Scientist: The target is a bacterial antitoxin SocA-like Panacea domain-containing protein: METNALSVANYFIELAQKEEQPIRLLGLVKRVYIAHGFALAILGHGLLNPRFDKVEAWKYGPVIPSVYHSFKQYKSDPIQSKSVVLELDENGEEIFPTPTLKNKEEMAIVEMVWKRYKSFSGSELVSLTHMKGTPWQLCFKPGENIEIPDELTKAYYCRVVDIVKRKYEQVPT

The starting design is a 73-residue minibinder: VDFRAAIRKDGEAAVDLLVDLLAVVDLELAERMEEAGLVGPRPDRRLLRRARGEDVSGDEEEDDEVERRFAAQ

Computed backbone of the complex, before any changes:
Amino acid sequence: METNALSVANYFIELAQKEEQPIRLLGLVKRVYIAHGFALAILGHGLLNPRFDKVEAWKYGPVIPSVYHSFKQYKSDPIQSKSVVLELDENGEEIFPTPTLKNKEEMAIVEMVWKRYKSFSGSELVSLTHMKGTPWQLCFKPGENIEIPDELTKAYYCRVVDIVKRKYEQVPT
Amino acid sequence: VDFRAAIRKDGEAAVDLLVDLLAVVDLELAERMEEAGLVGPRPDRRLLRRARGEDVSGDEEEDDEVERRFAAQ
Repeated sequence: METNALSVANYFIELAQKEEQPIRLLGLVKRVYIAHGFALAILGHGLLNPRFDKVEAWKYGPVIPSVYHSFKQYKSDPIQSKSVVLELDENGEEIFPTPTLKNKEEMAIVEMVWKRYKSFSGSELVSLTHMKGTPWQLCFKPGENIEIPDELTKAYYCRVVDIVKRKYEQVPT
Repeated sequence: VDFRAAIRKDGEAAVDLLVDLLAVVDLELAERMEEAGLVGPRPDRRLLRRARGEDVSGDEEEDDEVERRFAAQ
């Protein structure tokens, strides 16, 4: 099964449930985007499926509409369960699989993002993704949900990772 | 350093290293933006206070309002 935005979102929900730490729609959407950015920079590929998933610049930062709409029923309340998708089996009957994340490298990126930012509020994640020079800031136009190209996201997170690499090289062994 | 290779070798250790380094990098970036005059009045200033280890409690009602507005889109 190919990685997509919902498989990443469901893994964040799993991590949140294990730590009994509530996760809400805003924070979920932002964490999926941030993980996608670090995956582009560190793994050389993103976590979104380009056939189904895209990133749009909304008023409150980057949004992945597939994740937003899959969990919007919770409004601003804590999310209670993973999302399922509707599929048809070979007999044409409806099945409801739960998208999962299986690639260990991708799971490590998600775990890193979770551990780093788990204490951040949704508002703080909005601020993080709103700063000048971010892909969102370069694309946002009021009243339009302009797509944020992966090229911009990758460029930004590559710069972040380059700074992290420089800090690592200053650590004595 | 190749972080992808580090993840393949020992994912748990690589994650812990990246988390620690990223916390340091976030502080440095926040300080550079403040020195350049690029920090907005809100909520960027809350992010700067967090990066410095300062108290960021006390705005839970505003946080909940942002959550509600986001969900109503």

How does it sit?

Colleague: Binder helices 1 and 2 cover a hydrophobic patch around target Met112 and Val164, edged by salt bridges. Helix 3 meets target Phe120 and Glu124, while helix 4 reaches target Arg24, Tyr60 and Tyr68. All structures and outcomes here are computed, and none is measured.

Scientist: What does the first step, V15W and D64Y, do?

Colleague: Predicted binding is much weaker. On helix 2, Trp15 keeps valine's contacts with target Ala108 and Met112 but loses Lys115. On helix 4, uncharged Tyr64 gives up the salt bridge to target Arg24. The start remains the parent sequence, on which new mutations are made.

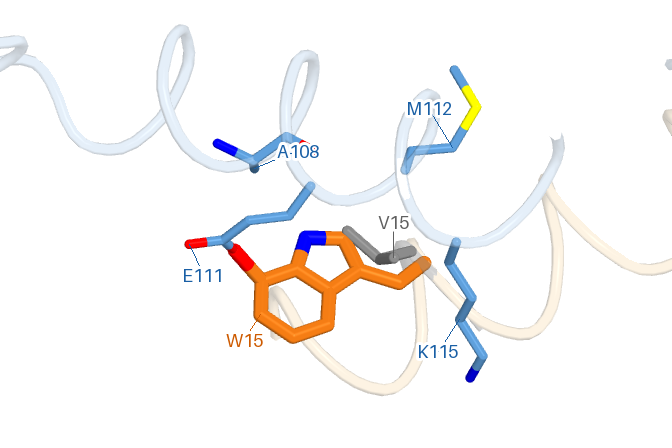
V15W beside target Ala108, Met112 and Lys115, with the old side chain gray, the new orange and target residues blue. Dashes in these pictures mark polar contacts in a single prediction; the text goes by what most predictions agree on, which may be fewer bonds.

Scientist: And I7Y with E67H?

Colleague: A large predicted loss. Tyr7 touches the same target residues as isoleucine, but its helix 1 neighbor Phe3 leaves target Val161 and Val164. His67, on helix 4, lacks glutamate's salt bridge to target Arg24. Either mutation could be responsible.

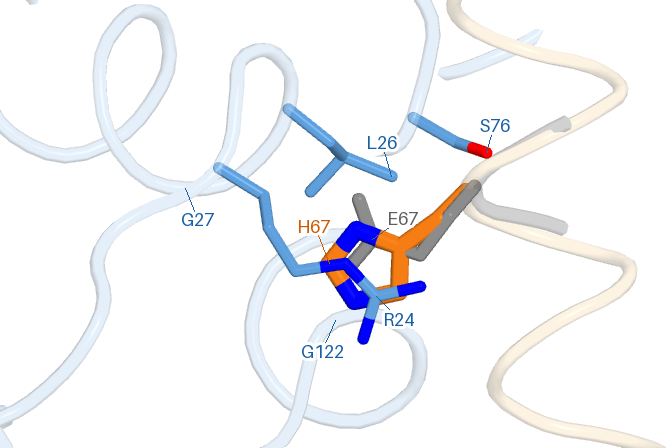
E67H with target Arg24, Leu26 and Gly122.

Scientist: What about V24N and E35F?

Colleague: Predicted binding is improved, and this becomes the parent sequence. Asn24 on helix 2 lets go of target Lys167. In the following loop, Phe35 replaces an unengaged glutamate and lies against target Tyr156, Arg159, Val160 and Ile163. Covering that largely nonpolar surface may help, though neither mutation is isolated.

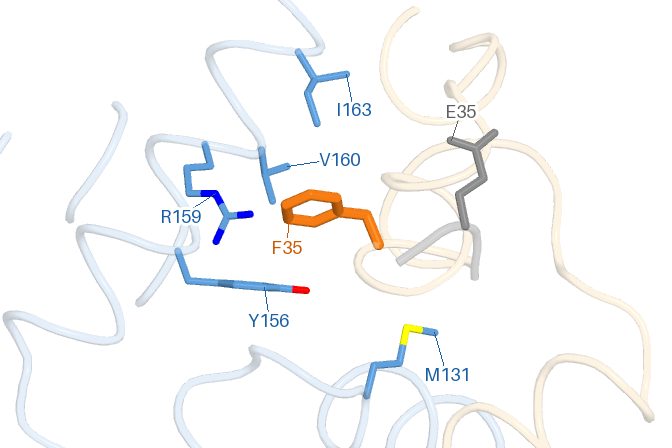
E35F near target Tyr156, Val160 and Ile163, with the old binder overlaid on the new pose.

Scientist: How do V1W and V66F fare?

Colleague: They give a much poorer predicted binder and are dropped. Terminal Trp1 still touches target Lys165 and Tyr168. Phe66 on helix 4 adds target Leu26 and Val126 to Tyr60 and Ser123, so broader contact is no guarantee of benefit.

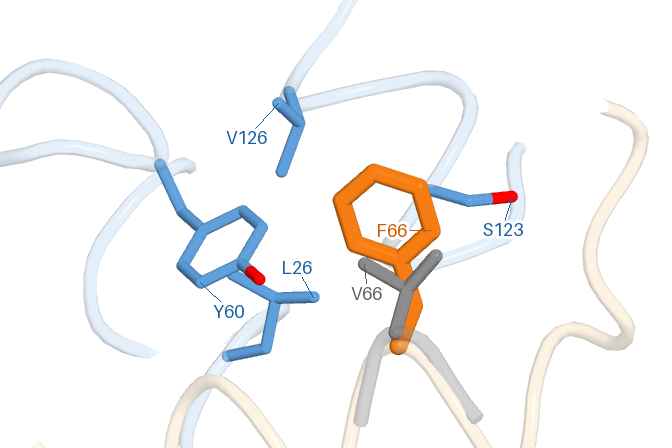
V66F among target Leu26, Tyr60, Ser123 and Val126.

Scientist: G40S together with P43V?

Colleague: Predicted binding is reduced. Ser40 loses the loop glycine's backbone hydrogen bond to target Arg116, Val43 on helix 3 newly meets target Ser123 and Glu124, and the binder shifts. Glycine and proline both shape backbones, so altered loop geometry is a possible cause.

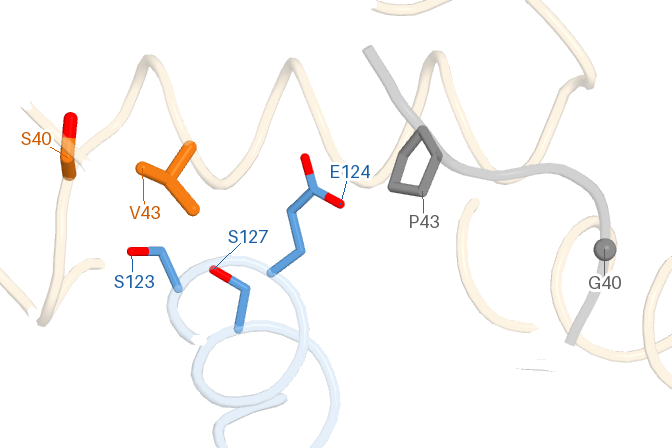
P43V and G40S, old binder overlaid on the new pose, with target Ser123, Glu124 and Ser127.

Scientist: What if P43V comes with A51L?

Colleague: Predicted binding is essentially unchanged, and the parent sequence stays. Val43, like the proline, finds no lasting partner. Position 51, also on helix 3, trades target Met131 for Phe120, one nonpolar contact for another.

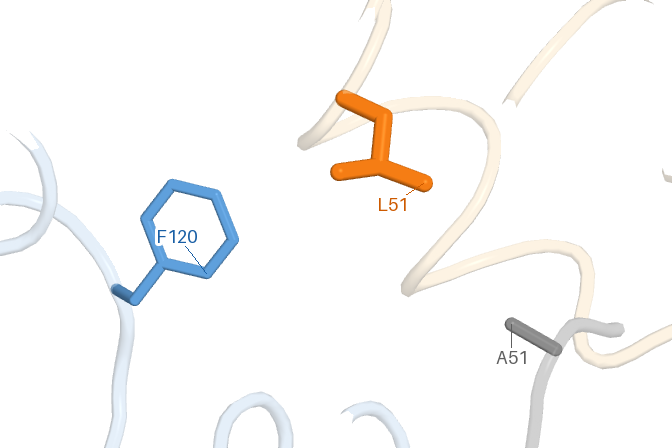
A51L beside target Phe120, with the old binder overlaid on the new pose.

Scientist: And A23L with V66R?

Colleague: That pair is predicted to diminish binding. Leu23 on helix 2 touches target Arg116 as alanine does, and Arg66 adds target Leu26. Binder Glu31 loses its salt bridge to target Arg166, but that also happens in the previous, neutral step, so the cause is unclear.

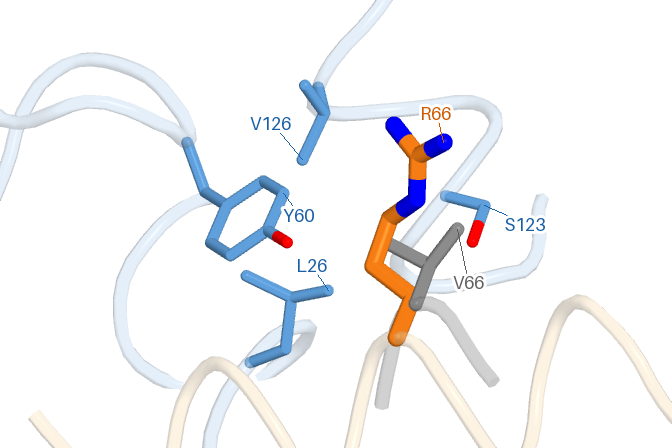
V66R with target Leu26, Tyr60 and Ser123.

Scientist: What comes of R8V and G37T?

Colleague: Much weaker predicted binding. Val8 on helix 1 still touches target Glu105 but cannot pair with its charge. Thr37 loses the loop glycine's backbone hydrogen bond to target Arg116, and the binder moves. Both polar links may help position it.

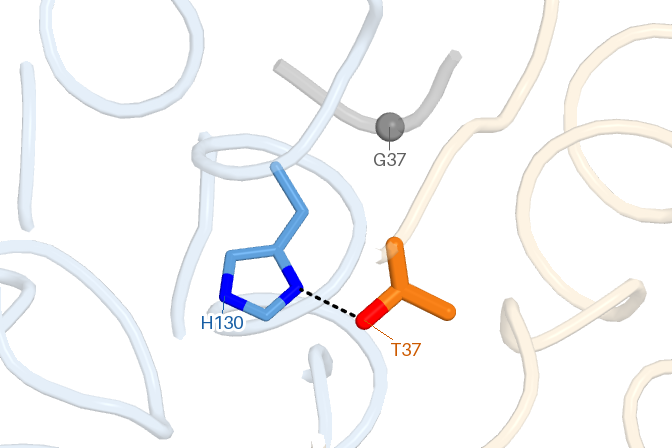
G37T near target His130, with the old binder overlaid on the new pose.

Scientist: How about R4W and I7V, both on helix 1?

Colleague: Predicted binding is greatly reduced. Arg4 has a salt bridge to target Glu105 and a hydrogen bond to the Leu43 backbone. Tryptophan loses both, hydrogen-bonding to Glu105 instead and reaching target Ala108, Ile109 and Met112. Position 7 moves from target Glu105 to Tyr168, suggesting a displaced helix.

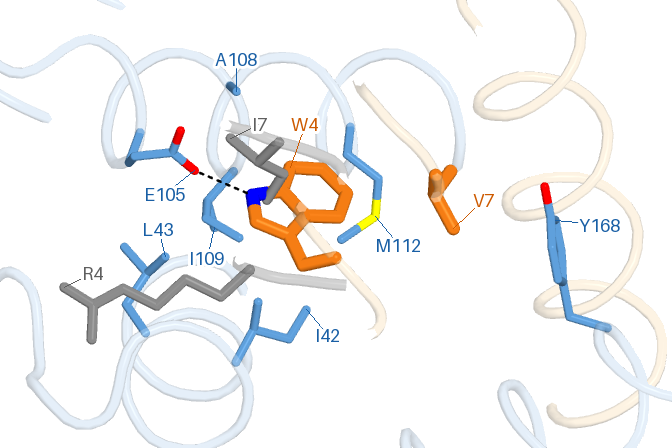
R4W and I7V with target Leu43, Glu105, Met112 and Tyr168.

Scientist: F35M and D64S?

Colleague: Neither a predicted gain nor a loss, so they are not kept. The binder shifts, Met35 lacks phenylalanine's contacts, and Ser64 loses the salt bridge to target Arg24. Neither interaction looks essential, so that bridge alone probably doesn't explain the first step.

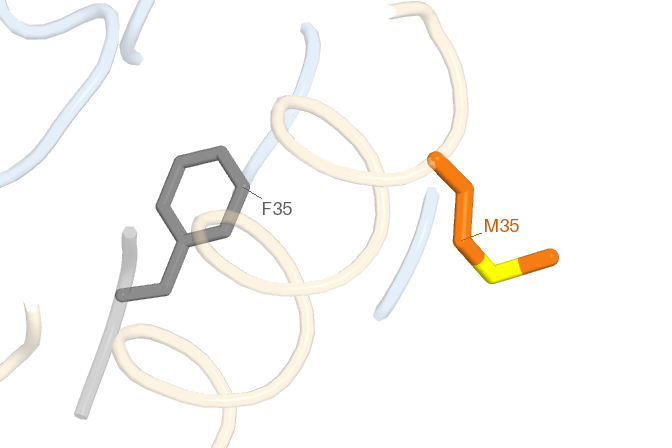
F35M, old binder overlaid on the new pose, with no target residue near enough to draw.

Scientist: What do L18F and L27F do on helix 2?

Colleague: They make a far poorer predicted binder. Phe18 adds target Phe38 and Val164 to Ile42 and Met112, while Phe27 loses target Ile163. The pose changes, and binder Leu22 leaves target Met112 and Val164, perhaps crowded out by the ring at 18.

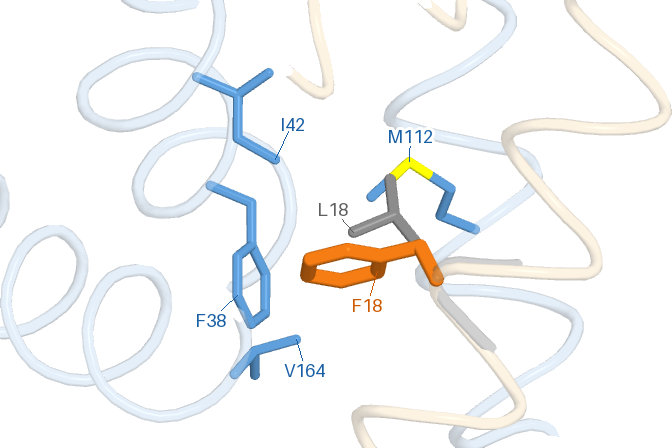
L18F among target Phe38, Ile42, Met112 and Val164.

Scientist: And N24V with A51L?

Colleague: Predicted binding is stronger, and both enter the parent sequence. The restored Val24 regains target Lys167, and Leu51 again swaps target Met131 for Phe120. As the binder resettles, its Asp26 forms a salt bridge with target Arg116. A51L also belongs to a neutral pair, so any benefit may depend on its partner.

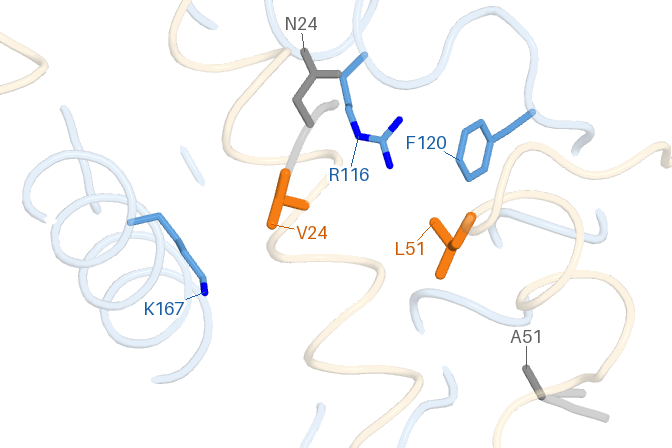
A51L and N24V, old binder overlaid on the new pose, with target Arg116, Phe120 and Lys167.

Scientist: What about A23K and D44K?

Colleague: They are predicted to boost binding and are carried forward. Lys23 rests against target Arg116, which alanine only grazes, while Lys44 on helix 3 gives up target Ser127. Binder Glu34 gains a backbone hydrogen bond with target Lys132. Neither lysine forms a salt bridge to the target, so the effect may be indirect.

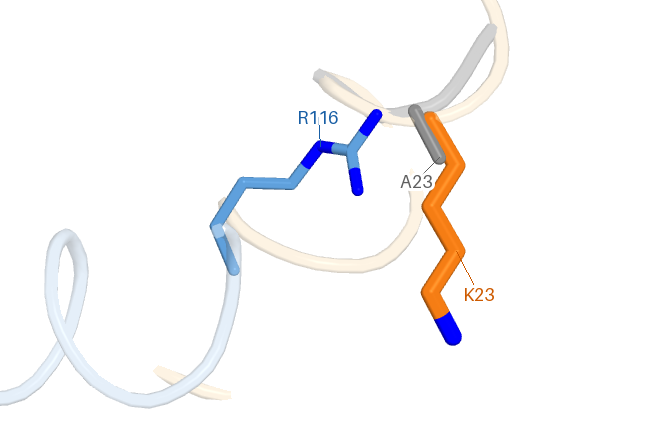
A23K beside target Arg116.

Scientist: How do E34S and D63N fare?

Colleague: Predicted binding holds about level, and the parent sequence stays. Loop residue Ser34 loses the salt bridge to target Lys132 but keeps the backbone bond. Asn63 on helix 4 preserves aspartate's hydrogen bond to target Ser123 and adds bonds to the Gly122 and Ser123 backbone.

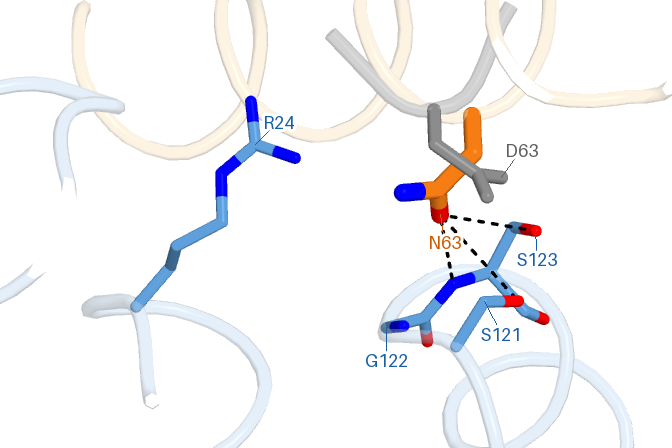
D63N with target Ser121, Gly122 and Ser123.

Scientist: And F3Y with L21R?

Colleague: There is no appreciable predicted change, and neither is kept. Tyr3 retains the ring's packing and hydrogen-bonds to target Glu169. Arg21 on helix 2 keeps target Val164 and Tyr168, leaves Lys167 and pairs with Glu169. Binder Val1 and Leu17 lose target Tyr168, possibly offsetting those additions.

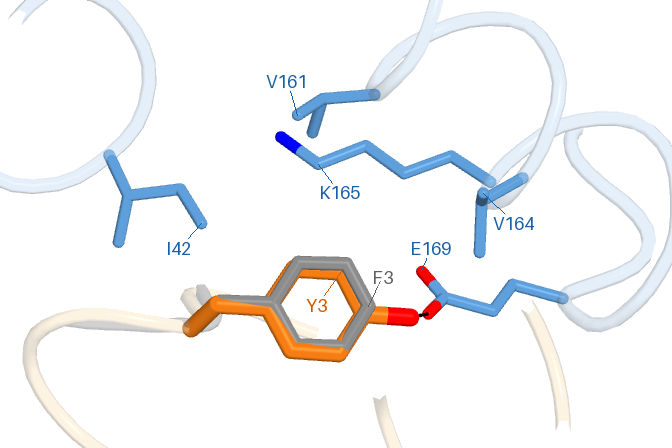
F3Y near target Val161, Val164, Lys165 and Glu169.

Scientist: Which design is best overall?

Colleague: The one carrying A23K, E35F, D44K and A51L, a far better predicted binder than the start, with a confidently modelled interface: VDFRAAIRKDGEAAVDLLVDLLKVVDLELAERMEFAGLVGPRPKRRLLRRLRGEDVSGDEEEDDEVERRFAAQ

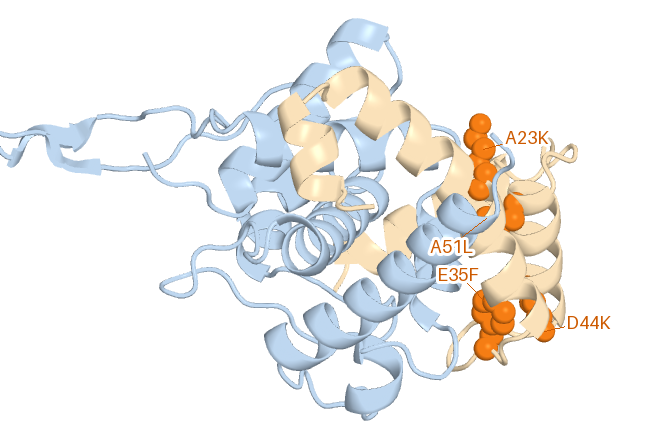
The final complex, target pale blue and binder pale orange, with side chains that differ from the start as orange spheres.

Scientist: So what does this target want from a binder?

Colleague: The predictions favor nonpolar side chains at binder positions 3, 15, 18, 19, 22 and 25, over the target surface around Met112 and Val164. Complementary charges line its rim: binder Arg4 and Arg8 face target Glu105, while binder Asp16, Asp26 and Glu28 face Lys115, Arg116 and Lys167.

On helix 3, they favor leucines at 47 and 51 against target Phe120, and arginines at 46 and 50 against Glu124. Binder Phe70, never varied, sits among target Leu25, Trp58, Tyr60 and Tyr68. The loop seems adaptable, since binder Phe35 ends up against target Ser127 and Met131.

Because mutations come in pairs, the cautions are tentative. Predicted losses accompany removing the helix 1 arginines, replacing the glycines at 37 and 40, enlarging Val66, and putting bulky aromatics at binder positions 7, 15 or 18.